Side-chain substitutions in a minibinder against a cupin domain

The target is a cupin type-2 domain-containing protein from Cyanobacteriota, and the sequence used here may be just one domain of it. The site combines several strands with neighboring loops, and an 86-residue minibinder meets it with two helices, a loop and a strand.

Target sequence: MAIMTPENTAIHWQEVIEYVPTGIKSKTLIEDGNCRYTLMSLSLGKAIAEHTNPRNATVNVIEGQGVFNLAGKEIGMEAGVFIFVPANTPHAIQSSTEFTFLLTLLEQKENTK

Starting binder: SLADEVMELLRKRFPKKGVFSSGEFPELRELFKEAEEKLKARGLARLGRKIAAAVNNLFDAYEENGIIVVSEAELASIVSDVVARD

All structures and changes in binding described here come from computation on predicted interfaces, and none is measured.

In the starting model, L58 and Y62 on the binder's third helix rest against target I24, while binder N65 hydrogen-bonds to target S26 and T38. The binder's following loop and strand lie along target I48, A49 and H51, and its fourth helix reaches target P21, T22 and the stretch from K46 to A49. Each round makes substitutions in the incumbent, the best binder so far, and is judged against it.

Round 1. What does E64K do on the binder's third helix?

Prediction: E64K is disfavored by the calculation. E64 hydrogen-bonds through its backbone to target R36, whereas the variant cannot be placed reliably on the target. Lysine has the same backbone, so the likelier trouble is a positive charge brought near the arginine.

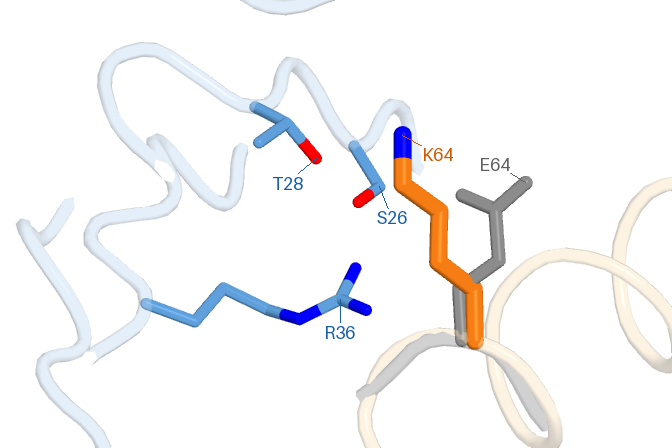
E64K is laid onto the earlier pose near target S26, T28 and R36, with the old side chain gray, the new one orange and target residues blue. Each close-up shows one of several predicted models, with close polar atoms joined by dashes; the discussion ignores those that don't recur across predictions.

Round 2. How does S77Y, on the fourth helix, affect binding?

Prediction: Predicted binding is weaker. The small serine forms a hydrogen bond with target K46, and no dependable arrangement emerges with tyrosine. Although tyrosine also has a hydroxyl, its ring may hold that group too far out to serve the same partner.

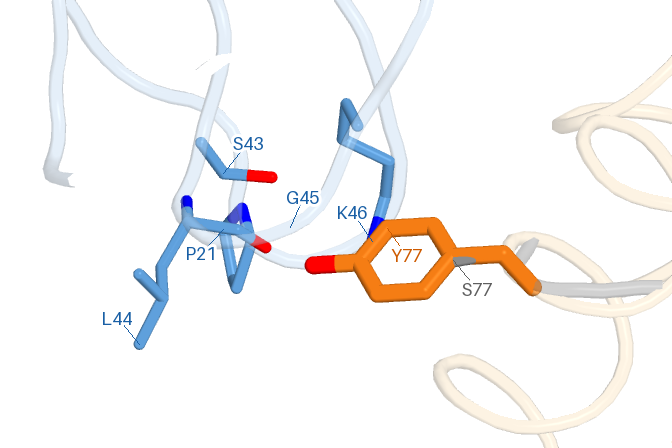
S77Y is overlaid on the earlier pose beside target P21 and S43 through K46.

Round 3. What follows from S77P/R85Y, both on the fourth helix?

Prediction: The pair brings a predicted loss. In the incumbent, S77 bonds to target K46 and R85 leans on target P21; the variant's contacts are uncertain. Proline removes the hydroxyl and tends to disrupt helices, making it a plausible cause, though its effect cannot be separated from the tyrosine's.

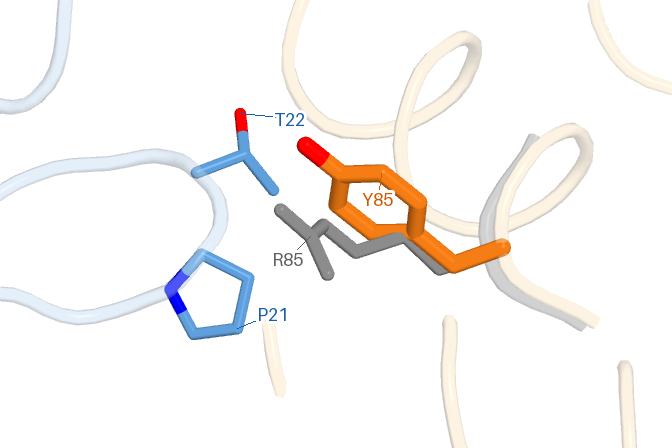
R85Y is shown with target P21 and T22.

Round 4. How does the binder fare with I68L/D81N?

Prediction: The combination is predicted to be harmful. Loop residue I68 only grazes target H51 and T52, while D81 on the fourth helix sits against target T22 and forms a salt bridge with target K46. The variant has no trustworthy placement. Neutral asparagine cannot preserve a salt bridge, which may explain the result, but leucine could also contribute.

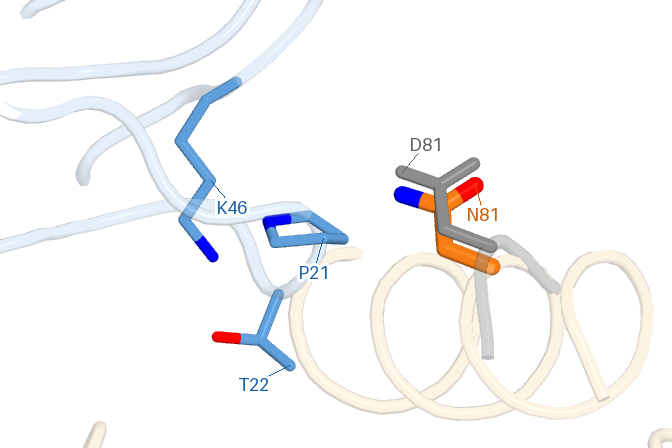
D81N appears beside target P21, T22 and K46.

Round 5. What happens when V69M/I78L exchanges two hydrophobic side chains for others?

Prediction: The calculation disfavors the exchange. V69, on the binder's second strand, lies against target A49 and H51, and I78 on the fourth helix lightly touches target T22 and G23. How the variant sits is unresolved. Both original residues branch close to the backbone and neither replacement does, so shape may matter at one or both positions.

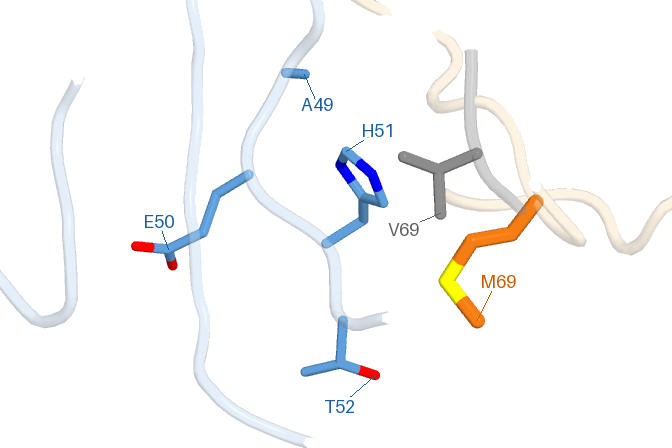
V69M is shown with target A49, E50, H51 and T52.

Round 6. What is the effect of I67D/V69Y in the binder's loop and strand?

Prediction: Binding is predicted to weaken. I67 covers target I48 and H51, and V69 continues that patch over target A49 and H51. The model finds no convincing fit for the variant. Burying an aspartate there would probably be costly, and tyrosine may be too large for the valine's place.

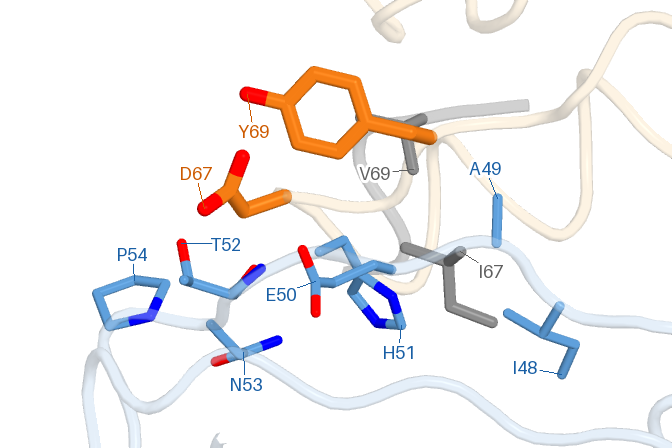
I67D/V69Y is laid onto the earlier pose along target I48 through P54.

Round 7. What comes of R85K, which keeps the positive charge?

Prediction: The result is a predicted loss. R85 rests on target P21, and the lysine variant's position on the target is uncertain. Charge alone seems insufficient here, but the contacts do not reveal why lysine does worse.

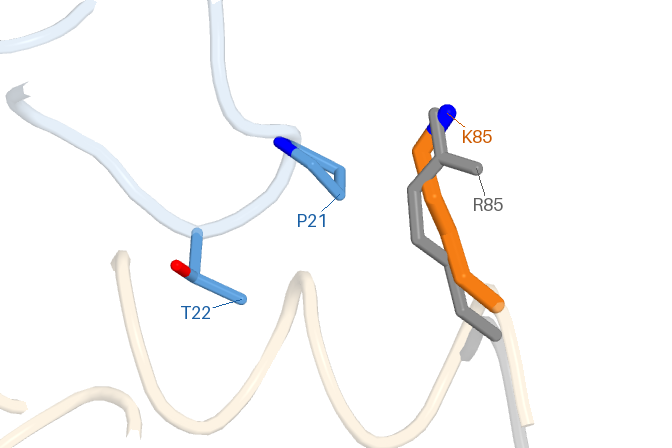
R85K is drawn next to target P21 and T22.

Round 8. How does the fourth helix take E74W?

Prediction: E74W is predicted to be harmful. The glutamate lies along target A47, I48 and A49 and hydrogen-bonds to the backbone of the last. No reliable complex is obtained with tryptophan, whose bulky ring probably can neither fit the same way nor replace glutamate as a hydrogen-bond acceptor.

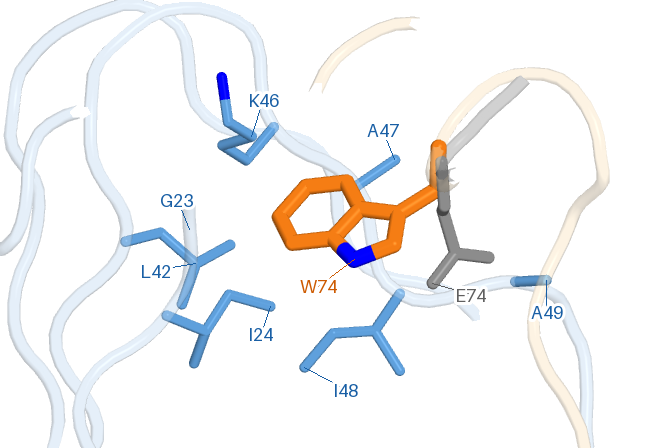
E74W is overlaid on the earlier pose near target I24 and K46 through A49.

Round 9. What does A54K do on the third helix?

Prediction: It is disfavored by the calculation, and the starting design remains the incumbent. A54 just brushes target T22. The variant cannot be positioned with confidence, so one can only infer that a long, charged side chain suits this spot poorly.

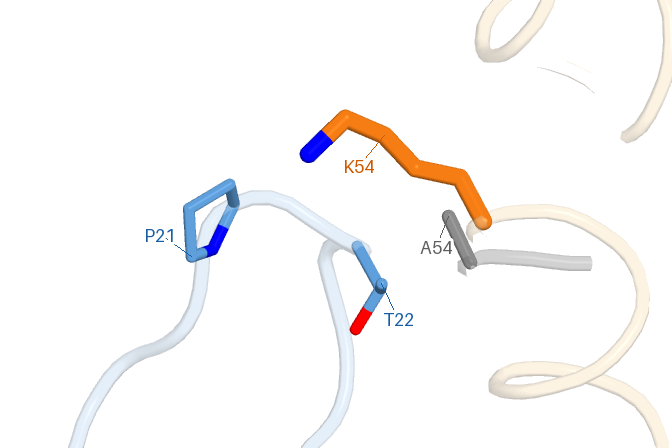
A54K is shown beside target P21 and T22.

Round 10. What happens when I68N makes a loop residue polar?

Prediction: Predicted binding is stronger, and I68N joins the incumbent. Asparagine skims target H51 and T52 just as isoleucine does, so the contacts do not explain the gain. It may better suit the loop's conformation or its exposure to water.

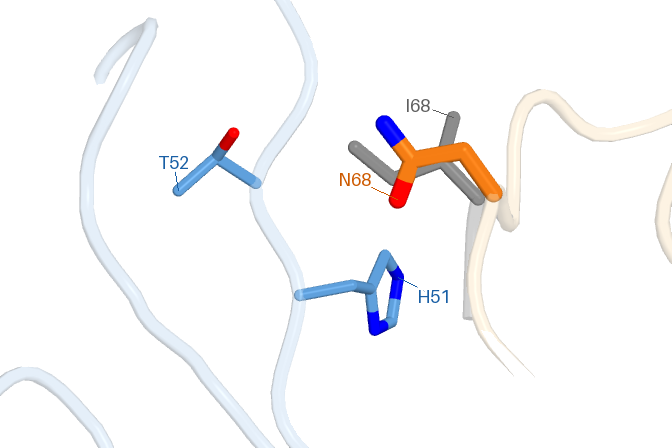
I68N appears with target H51 and T52.

Round 11. How does A54Y/F59L, on the third helix, compare with the incumbent?

Prediction: It gives a large predicted gain, and both substitutions are carried forward. Where alanine scarcely reaches target T22, Y54 lies against both target P21 and T22. Binder position 59 makes no lasting target contact before or after. Elsewhere, binder D81 gains a hydrogen bond to target T22, while binder V82 loses its contact with that residue. Aromatic rings often pair well with proline, which makes Y54 an attractive explanation, but F59L could act through the binder's own packing, and neither is tested alone.

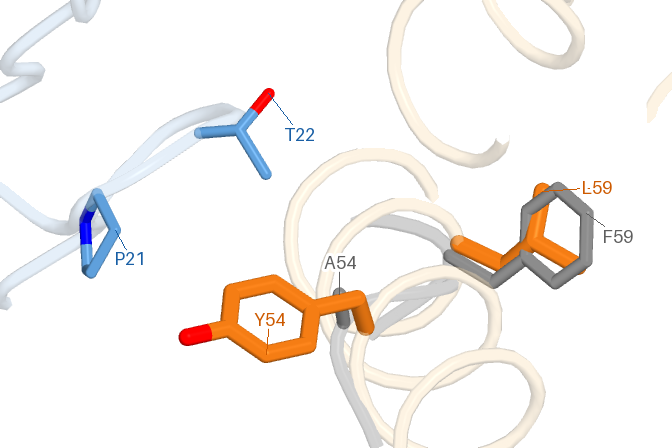
A54Y/F59L is shown with target P21 and T22.

Round 12. What results from S71A/R85L, on the second strand and fourth helix?

Prediction: The pair is favored by the calculation and enters the incumbent. Binder position 71 grazes target A49 with either side chain. R85, which by now both rests on target P21 and hydrogen-bonds to its backbone, gives way to a leucine that hardly meets it. Meanwhile binder V69 regains contact with target A49. Since direct contacts are given up at position 85, the benefit may come from better seating of the strand or from leucine's comfort in a helix; each substitution's share is unknown.

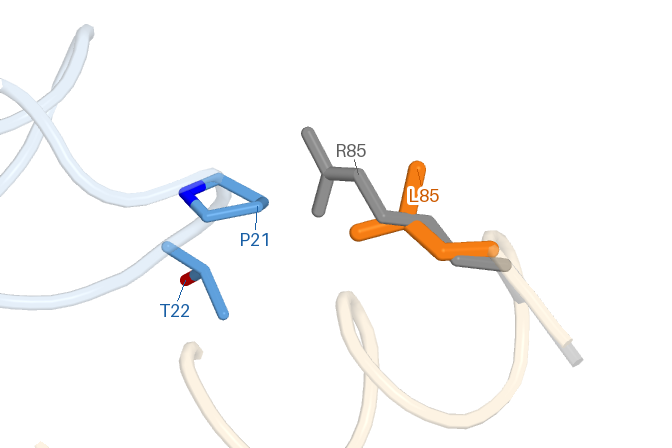
R85L is drawn beside target P21 and T22.

Round 13. What does A73S do on the fourth helix?

Prediction: Predicted binding is about the same, so the incumbent stays. Neither alanine nor serine keeps a contact with the target here, and the added hydroxyl presumably has no partner across the interface.

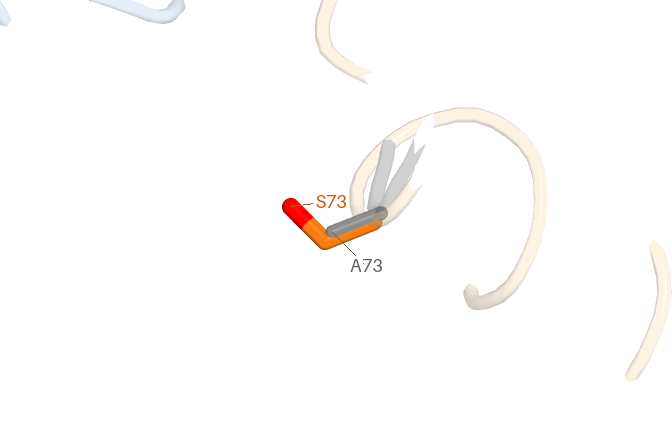
A73S is shown with no target residue near enough to draw.

Round 14. How does the same exchange fare as A76S?

Prediction: A76S is predicted to be harmless but offers no advantage, and it is not kept. This fourth-helix position also lacks persistent target contact with either residue, which probably accounts for its tolerance.

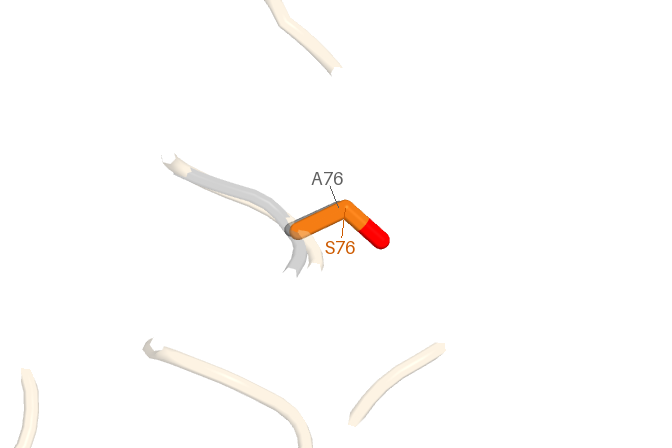
A76S is shown with no target residue within drawing range.

Round 15. What is the effect of A61T on the third helix?

Prediction: The calculation finds essentially no change, and the incumbent stands. Alanine lightly touches target S26, whereas threonine settles against target I24, and binder N57 gains a hydrogen bond to that residue's backbone. However, binder N65 loses its bond to target S26, and binder V69 comes away from target A49. The new and lost contacts appear to cancel.

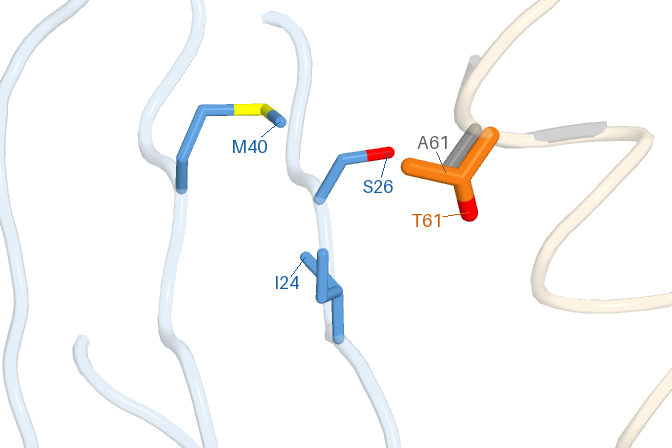
A61T appears among target I24, S26 and M40.

Round 16. What follows from E64Y/I78S, on the third and fourth helices?

Prediction: Predicted binding is much weaker, and the pair is discarded. In the incumbent, E64 has both a backbone hydrogen bond and a salt bridge to target R36. Tyrosine keeps the backbone bond, lies against target T28, E31 and R36, and hydrogen-bonds to E31, but forfeits the charge pairing. Binder I78 by now rests on target G23, a contact that serine does not maintain.

The changes spread further. Binder Y54 loses target P21, binder Y62 loses target I48, and the hydrogen bond from binder E74 moves from the backbone of target A49 to that of A47. Losing the salt bridge, the isoleucine or both may shift the whole binder, at a cost that the tyrosine's new contacts do not repay.

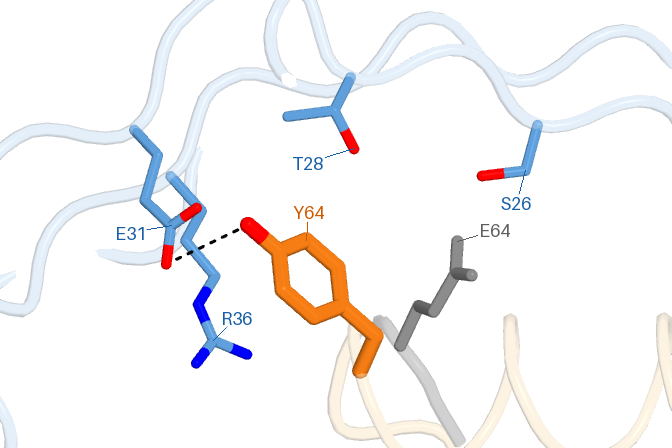
E64Y is shown with target S26, T28, E31 and R36.

The best design overall is the incumbent from round 12, carrying A54Y/F59L/I68N/S71A/R85L. Its predicted binding is far stronger than that of the starting design, and its interface is modelled with confidence.

Final binder: SLADEVMELLRKRFPKKGVFSSGEFPELRELFKEAEEKLKARGLARLGRKIAAYVNNLLDAYEENGINVVAEAELASIVSDVVALD

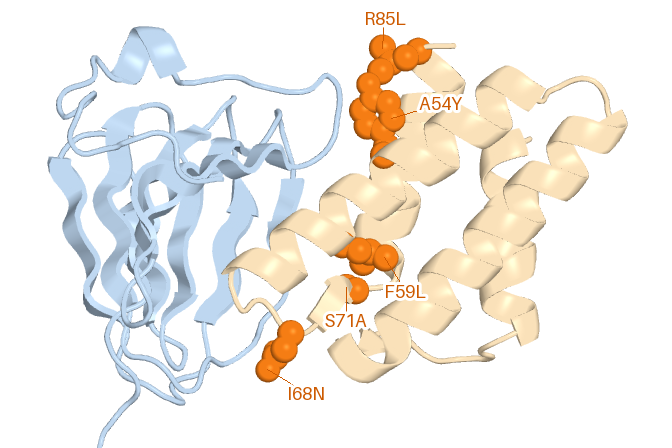
The whole final complex is shown with the target pale blue, the binder pale orange and the side chains that differ from the start as orange spheres.

The predictions favor a binder that covers this target's nonpolar patches with closely fitted side chains. Binder Y54 offers a ring to target P21 and T22, binder L58 and Y62 cover target I24, and binder I78 rests on target G23. Along the target's I48, A49 and H51, the preferred design keeps the branched hydrophobic residues I67 and V69, with asparagine favored over isoleucine between them. The support for Y54 comes from a paired substitution, and that for L58 and Y62 from modelled contacts alone.

Around these patches, the predictions favor matched polar partners: acidic side chains at binder positions 64 and 81 for target R36 and K46, a small hydroxyl at binder 77 for target K46, and glutamate at binder 74 for the backbone of target A49. Binder N65 bonds to target S26 and T38, and the backbone of binder G66 to target N53, though neither position is varied.

The binder changes to avoid, by these predictions, are lysine at 54, 64 or 85 and large aromatic residues at 74 or 77. Paired substitutions also caution against proline at 77, aspartate at 67, larger side chains at 69, replacing I78, and removing the negative charge at 64 or 81.